The target was an acylphosphatase from Bacteroidota, a small enzyme that hydrolyzes acyl phosphates. The site considered here combined a stretch of helix, the loop that follows it and the adjoining strands.

Target sequence: MLRHYNITVKGRVQGVAFRFNAQAEASKLDLTGYVKNLADGDVYIEAEGDEEKINKFINWCYVGPRLAQVQEVIAEESETKGFQTFELKR

The binder was a nanobody (VHH) of 114 residues, with this starting sequence: QVQLQESGGGLVQAGGSLRLSCAASGSIDPNMVMGWYRQAPGKQREFVAISFSDLNKTAGSVKGRFTISRDNAKNTVYLQMNSLEPEDTAVYYCNVPYQRRRYWGQGTQVTVSA

In silico complex, binder last:
């Protein structure tokens, strides 16, 4: 069943290649959506796909790439938007 | 559901060491993320360390003094705390994010006296 989650990642998460690694991880899990940096220092993600694979992706967000130090991950289910790819946004 | 049992806190003099343990039980995955956070009085809970698969990370403020390790056979994560300083005084919480939920232990008090 196709699910959609809005995910906010807080901590030392910008400038550590988070977006590139999130795109790679989401692609491995067959998820669509996007990842972008927010002005407040957070990383924001919308992810769509299979619920089990979204759960694995959210767990990965708590870890992040080698240099990330994740303080918090906030995930909220929302309506599907029908993303076709997983984009890295500026 | 996941249940977490922390141990190893206590009172220690500055420069001393403590080892915290957190054993996970219940509906657990051998590859789940396990970590440590701490909260000092009047401050927000902050990241200390996390272990996932081959990856271990520690916060910059404790780099070189704290080491996270894991015994997968016991589903237990450890925090070795060396060269403790009064600013390390806090309640230390074990944390396991699992299936869109974040499970916390009850916390163990670490107090470092001058």
């Amino acid at each position: 069943m196709l699910r959609h989650y809005n995910i906010t990642v807080k901590g030392r998460v910008q400038g550590v290649a988070f977006r590139f690694n999130a795109q790679a991880e989401a692609s491995k899990l067959d998820l669509t959506g996007y990842v972008k940096n927010l002005a407040d220092g957070d990383v924001y993600i919308e992810a769509e796909g299979d619920e089990e694979k979204i759960n694995k992706f959210i767990n990965w967000c708590y870890v992040g790439p080698r240099l990330a130090q994740v303080q918090e991950v906030i995930a909220e289910e929302s309506e599907t938007k029908g993303f076709q790819t997983f984009e890295l946004k500026r | 559901q996941v249940q977490l049992q922390e141990s190893g806190g206590g009172l220690v003099q500055a420069g001393g060491s403590l080892r915290l343990s957190c054993a996970a039980s219940g509906s657990i995955d051998p590859n789940m993320v396990m970590g440590w956070y701490r909260q000092a009085p009047g401050k927000q809970r902050e990241f200390v360390a996390i272990s996932f698969s081959d990856l271990n990370k520690t916060a910059g403020s404790v780099k070189g003094r704290f080491t996270i390790s894991r015994d997968n056979a016991k589903n237990t994560v450890y925090l070795q705390m060396n060269s403790l300083e009064p600013e390390d005084t806090a309640v230390y919480y074990c944390n396991v994010p699992y299936q869109r939920r974040r499970y916390w232990g009850q916390g163990t008090q670490v107090t470092v006296s001058a």

Residues are numbered sequentially along each chain, not by an antibody scheme. On the target, the helical part of the site comprised E51, I54, N55, I58, N59, W60, Y62 and V63. The loop supplied G64, P65, R66 and A68, and the strands Y5, Q69, V70, Q71 and A75. All interfaces were computer models, and the effects on binding were predicted from them, not measured. Each trial was built on the running best and compared with it.

The first trial made four changes in the binder's CDR2 loop, F52I/K57Y/T58Y/A59L. The starting design had no reliably modelled position on the target, so no contacts could be assigned to the old residues. The combination was disfavored by the calculation. Its placement was also uncertain, and although it removed a positive charge and added hydrophobic surface, no contact explained the result.

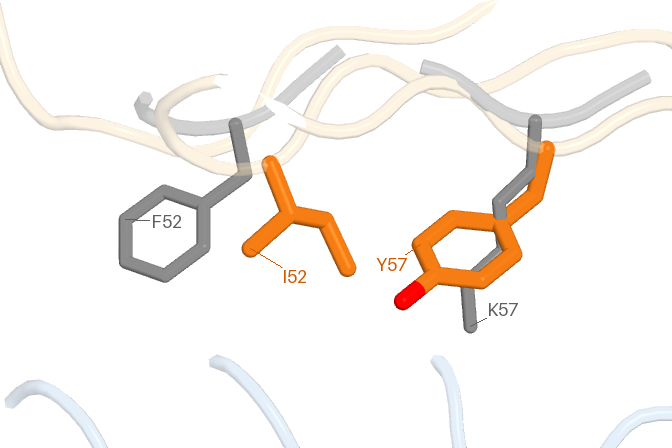
The K57Y and F52I changes, with old side chains gray and new ones orange and the old binder laid onto the new pose; target residues, blue elsewhere, are too distant to be drawn. Here and below, any dashes link polar atoms that lie close in one sampled model; the discussion ignores those that don't recur across predictions.

Trial 2 removed a methyl group from CDR2 with A59G, at an alanine with no known partner. The prediction was essentially unchanged, and the starting design remained the running best. The greater backbone freedom of glycine brought no defined binding mode.

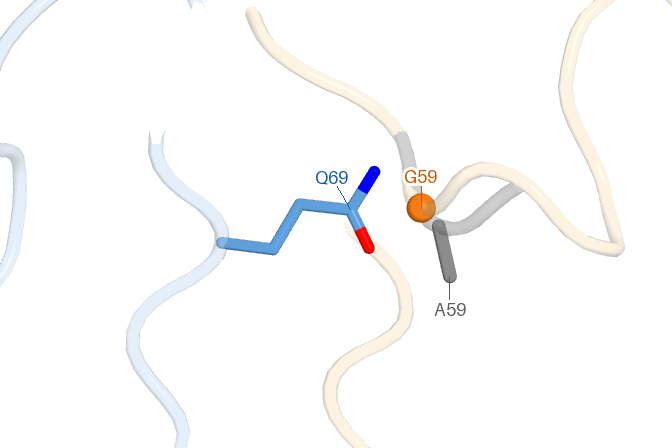
The A59G change, with target Q69.

Trial 3 made R102Y in CDR3, where the arginine's contacts were likewise unknown. The change was predicted to be tolerated, without a gain, and was not kept. The binder's position stayed unresolved, but the result suggested that a positive charge was dispensable here.

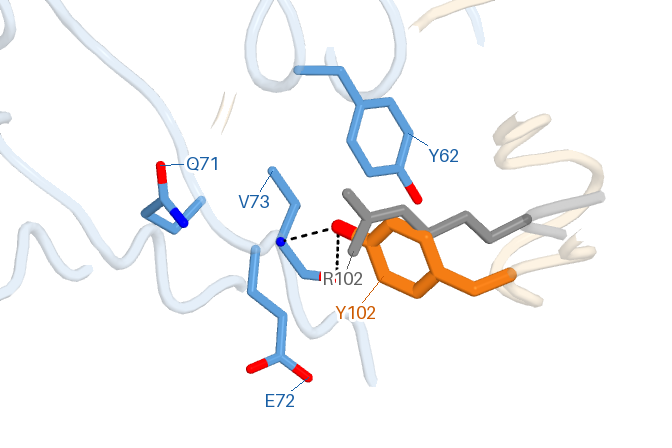
The R102Y change, with target Y62, Q71, E72 and V73.

In trial 4, I50P/L55F/T58V/R100H replaced three CDR2 residues and one in CDR3, none with an established contact. The variant underperformed in silico and could not be placed reliably either. Proline can disturb a strand by removing a backbone hydrogen-bond donor, but its effect could not be separated from those of the other changes.

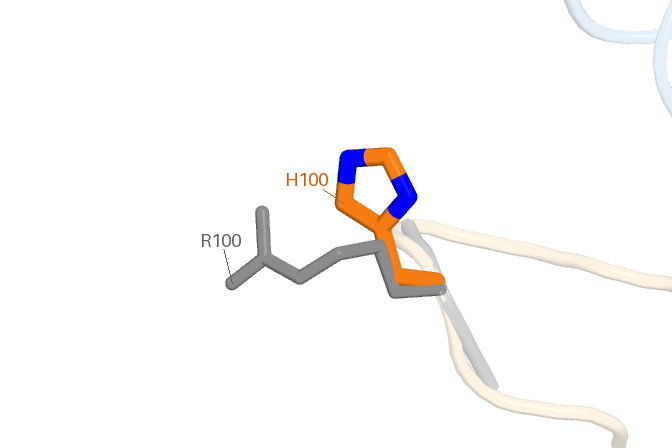
The R100H change, with the old binder laid onto the new pose and no target residue near enough to draw.

Trial 5 combined K57Q/P97Q/Q99H/R102K, again at residues without assignable partners. Together these were predicted to destabilize the complex. The set removed a charge from CDR2 and a backbone constraint from CDR3, but no dependable interface emerged to show what had mattered.

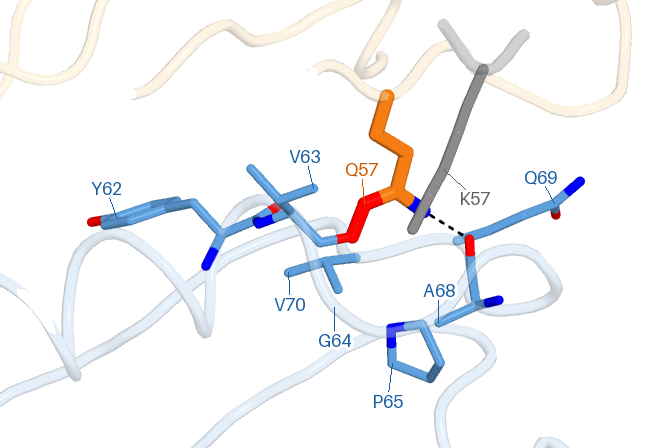
The K57Q change, with target Y62 to P65 and A68 to V70.

Trial 6 revisited three of those positions, still without known contacts, in I50F/K57D/P97F/R102Q. The calculation disfavored the set. It added two aromatic rings, reversed one positive charge and removed another, and with the binding mode undefined, no single change could be blamed.

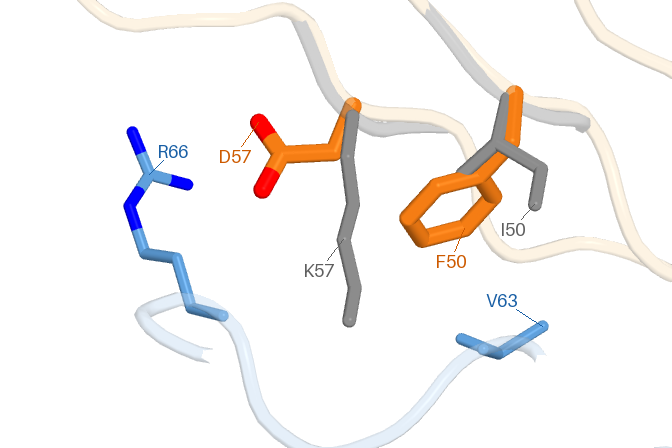
The K57D and I50F changes, with target V63 and R66 and the old binder laid onto the new pose.

In trial 7, F52M exchanged a CDR2 ring of unknown role for a flexible thioether. The variant performed about as well as the running best in silico and was not adopted. Its orientation remained doubtful, though one nonpolar side chain had plausibly stood in for another.

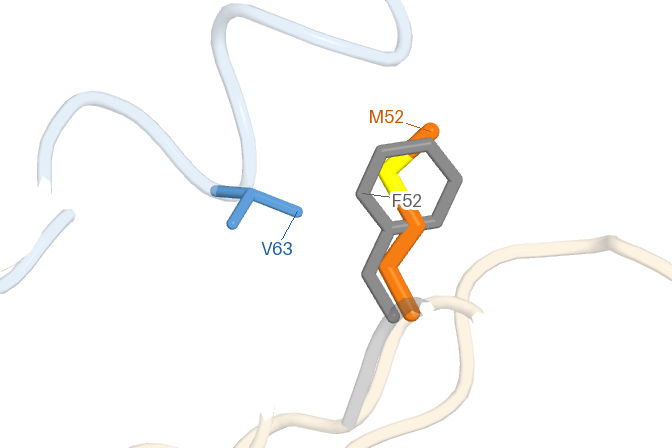
The F52M change, with target V63.

Trial 8 introduced L55R/K57S/A59P/R102K at positions whose partners were undetermined. The combination was predicted to be damaging. It moved a positive charge along CDR2 and restricted the backbone, but gave no trustworthy contacts from which to infer a cause.

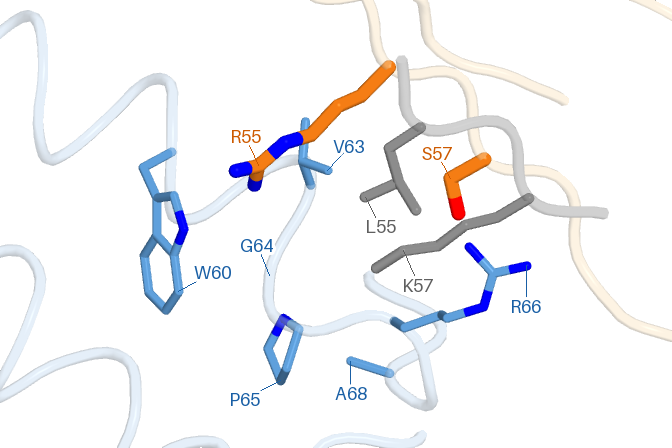
The K57S and L55R changes, with target W60, V63 to R66 and A68.

Trial 9 isolated K57Q, with the lysine's contacts still unknown. This single change underperformed in silico, and the complex remained poorly defined. Glutamine is polar but neutral and shorter, so the charge or reach of lysine probably mattered. That reading also fitted the four disfavored combinations in which K57 had been replaced.

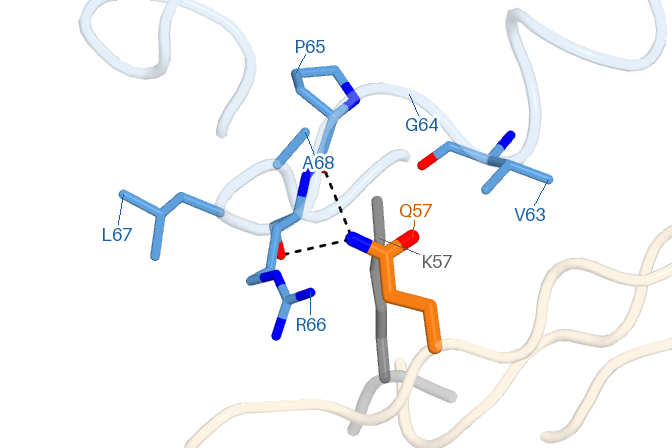
The K57Q change, with the target segment from V63 to A68.

Trial 10 made F52W/L55Y/P97D/R100T, enlarging two CDR2 side chains and making CDR3 more acidic. None of the old residues had a known partner. The set was predicted to destabilize the complex, for reasons that its uncertain placement left open.

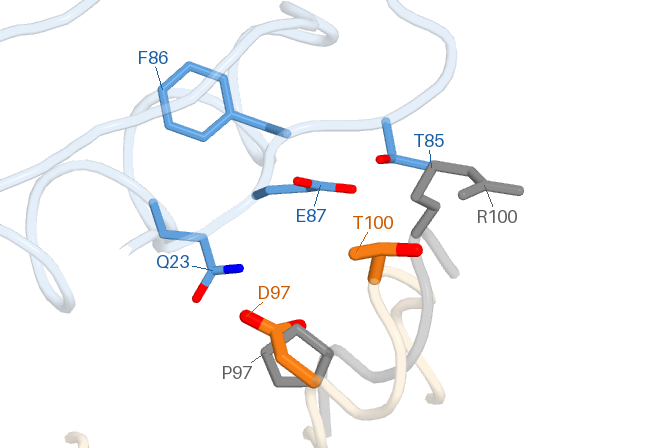
The R100T and P97D changes, with target Q23, T85, F86 and E87 and the old binder laid onto the new pose.

Trial 11 tested R102K alone, replacing an arginine without assigned contacts by the other strongly basic residue. It was disfavored by the calculation and yielded no settled interface. Since tyrosine had been tolerated, retaining the charge did not appear to be what this position required.

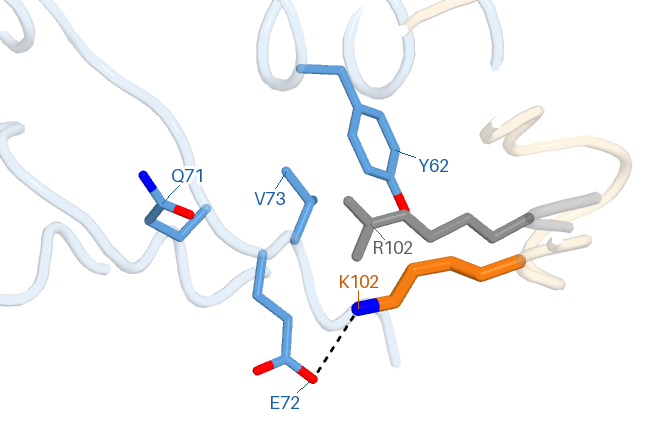
The R102K change, with target Y62, Q71, E72 and V73.

Trial 12 replaced the same arginine through R102P. The variant outperformed the starting design in silico and became the running best. The binder now had a defined position on the target, although P102 only grazed target Y62. So light a contact was unlikely to explain the gain. Proline restricts the backbone and is compact, and it may have favored a CDR3 shape that let other residues meet the site.

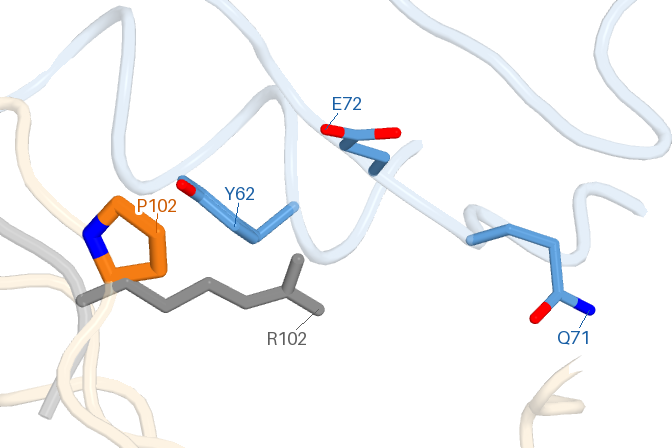
The R102P change, with target Y62, Q71 and E72.

With P102 carried forward, trial 13 made N95I at a CDR3 asparagine that lightly touched target Y62. The change was neutral in the calculation and was not retained. Isoleucine packed against the Y62 ring, but the added nonpolar contact apparently offered no net benefit.

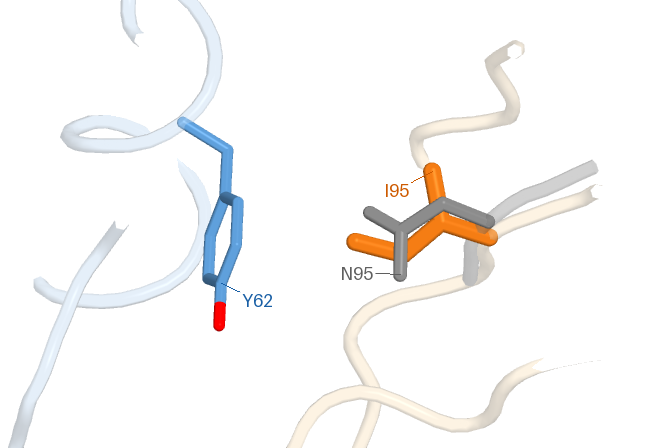
The N95I change, with target Y62.

Trial 14 combined I50Q/F52Y/L55F/R101M. Binder I50 had packed against target Y62 and V63, and F52 against V63, while L55 brushed V63 and R101 brushed Y62. The variant underperformed the running best in silico. Q50, Y52 and F55 all lay against V63, and Q50 traded packing on Y62 for a hydrogen bond to its backbone. M101 had no persistent partner, and binder V33 lost its contact with target N59. Burying a polar amide in a nonpolar patch may have cost more than the hydrogen bond returned, although I50Q was never tested alone.

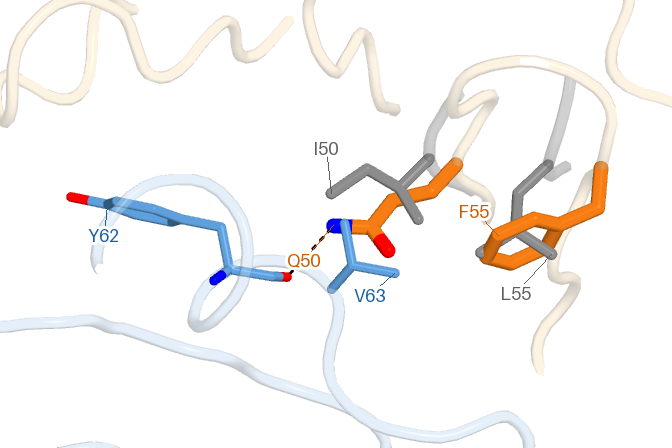
The I50Q and L55F changes, with target Y62 and V63.

Trial 15 made R100M in CDR3. The arginine had formed a salt bridge with target E51 and hydrogen bonds to Y5 and N55, and had packed against all three and I58. The change was predicted to stabilize the complex greatly, and it entered the running best. Methionine gave up the salt bridge and the hydrogen bond to Y5, but kept the packing partners, added I54 and hydrogen-bonded to N55 through its own backbone. The surface formed by Y5, I54 and I58 probably suited a flexible nonpolar chain better than a charged group, which is costly to strip of water even when it finds a partner.

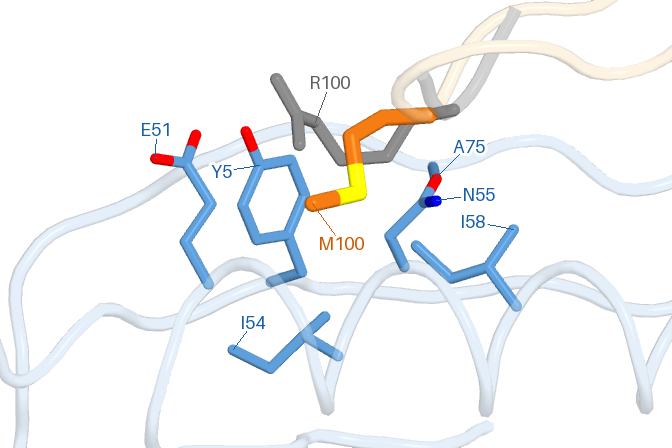
The R100M change, with target Y5, E51, I54, N55, I58 and A75.

Trial 16 applied F52L to the design carrying M100 and P102, in which the phenylalanine rested on target V63. Leucine was predicted to be tolerated, leaving the running best as it was. It preserved that contact, although binder V33 no longer packed on V63. Like the earlier methionine, it suggested that position 52 did not need an aromatic ring.

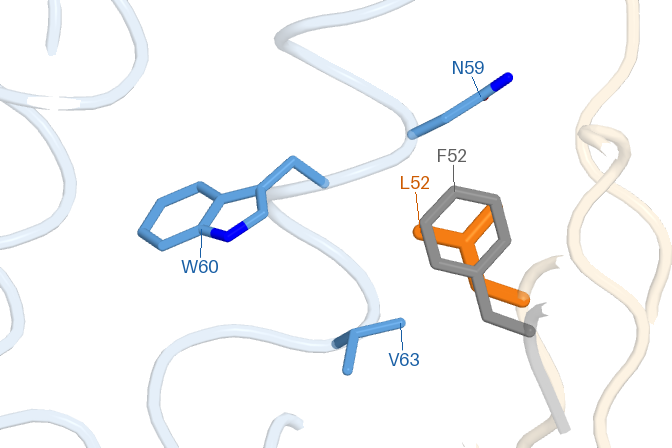
The F52L change, with target N59, W60 and V63.

Trial 17 made D29T/N31E/V33P/S53L, three changes in CDR1 and one in CDR2. Of the old residues, only V33 had steady contacts, with target N59 and V63. The set was predicted to be advantageous, and all four changes were carried forward. The backbone of E31 formed a hydrogen bond to N59, P33 packed on N59 but not V63, and binder F52 gained a contact with target W60. T29 and L53 had no lasting partners. The loops may have settled more favorably against the helix, but no single change could be credited.

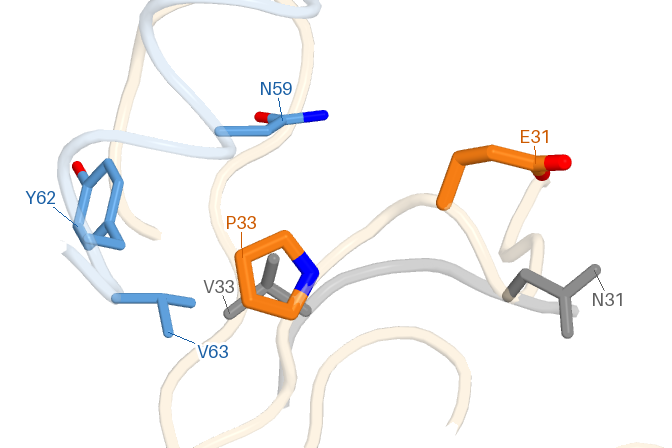
The V33P and N31E changes, with target N59, Y62 and V63.

In trial 18, P102W replaced the proline that just reached target Y62. The calculation strongly disfavored it. Tryptophan packed on target Y62 and E72, and binder Y37 gained a hydrogen bond to the backbone of target V70. However, binder I50 lost its packing on Y62, and M100 its packing on target E51. Adding a bulky ring and releasing the proline's constraint probably shifted the binder at the expense of established contacts.

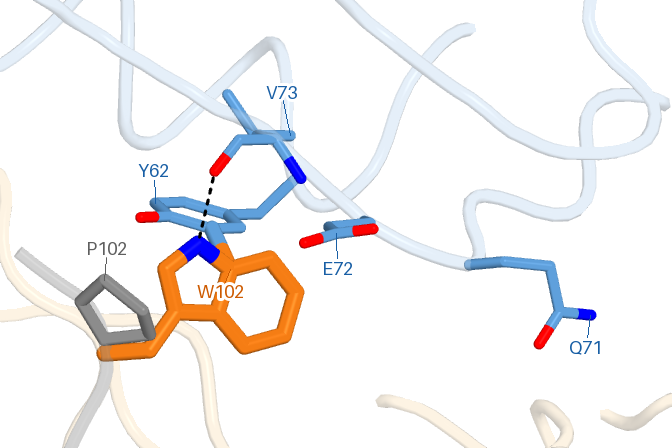
The P102W change, with target Y62, Q71, E72 and V73.

Trial 19 made P97F at the other CDR3 proline, which lay against target Y62. The change was predicted to be severely damaging. Phenylalanine reached target I58, N59, Y62 and V73. Binder P33 also gained packing on Y62, while binder N95 and Y37 formed hydrogen bonds to Y62 and the V70 backbone, respectively. Yet M100 lost both its packing on target E51 and its backbone hydrogen bond to N55. The larger residue may have displaced CDR3 from its preferred seat, a cost that the new contacts did not repay.

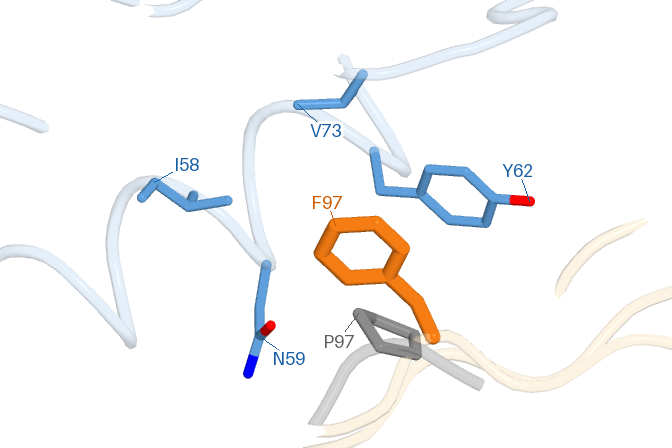
The P97F change, with target I58, N59, Y62 and V73.

The best design overall was that of trial 17, which carried D29T/N31E/V33P/S53L/R100M/R102P. It far outperformed the starting design in silico, and its interface was predicted with confidence.

Final sequence: QVQLQESGGGLVQAGGSLRLSCAASGSITPEMPMGWYRQAPGKQREFVAISFLDLNKTAGSVKGRFTISRDNAKNTVYLQMNSLEPEDTAVYYCNVPYQMRPYWGQGTQVTVSA

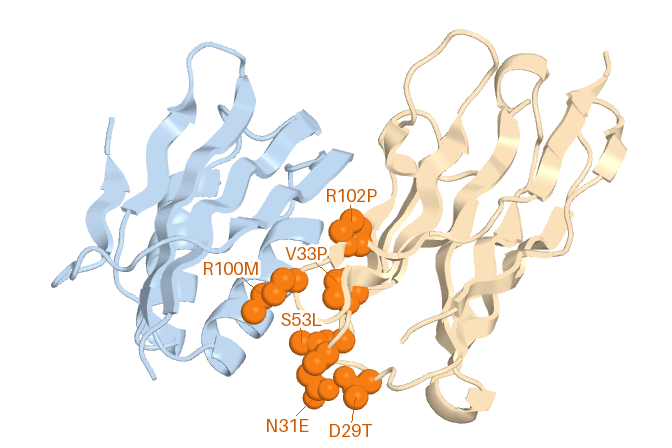
The whole final complex, with the target pale blue, the binder pale orange and the side chains that differ from the start as orange spheres.

The predictions favored a binder that covered the target's helix with nonpolar side chains, supported by hydrogen bonds involving the backbone. At binder position 100 they preferred methionine to arginine, packed against target Y5, E51, I54, N55 and I58 with its backbone bonded to N55. At 97 and 102 they favored compact prolines beside target Y62. In CDR2, nonpolar I50 covered target Y62 and V63, and F52 covered W60 and V63, with methionine or leucine tolerated at 52 in earlier designs. Lysine was preferred at 57, where in the final model it hydrogen-bonded to the backbone of target V63, P65 and A68 and packed on R66. Binder E31 and P33 met target N59, while framework Y37 and F47 engaged the target strand at Q71 and Q69.

The calculations argued against replacing either CDR3 proline with a large aromatic residue, against removing K57 and, less certainly, against a polar residue at 50. They did not reward additional contacts that came with a disturbed fit around M100.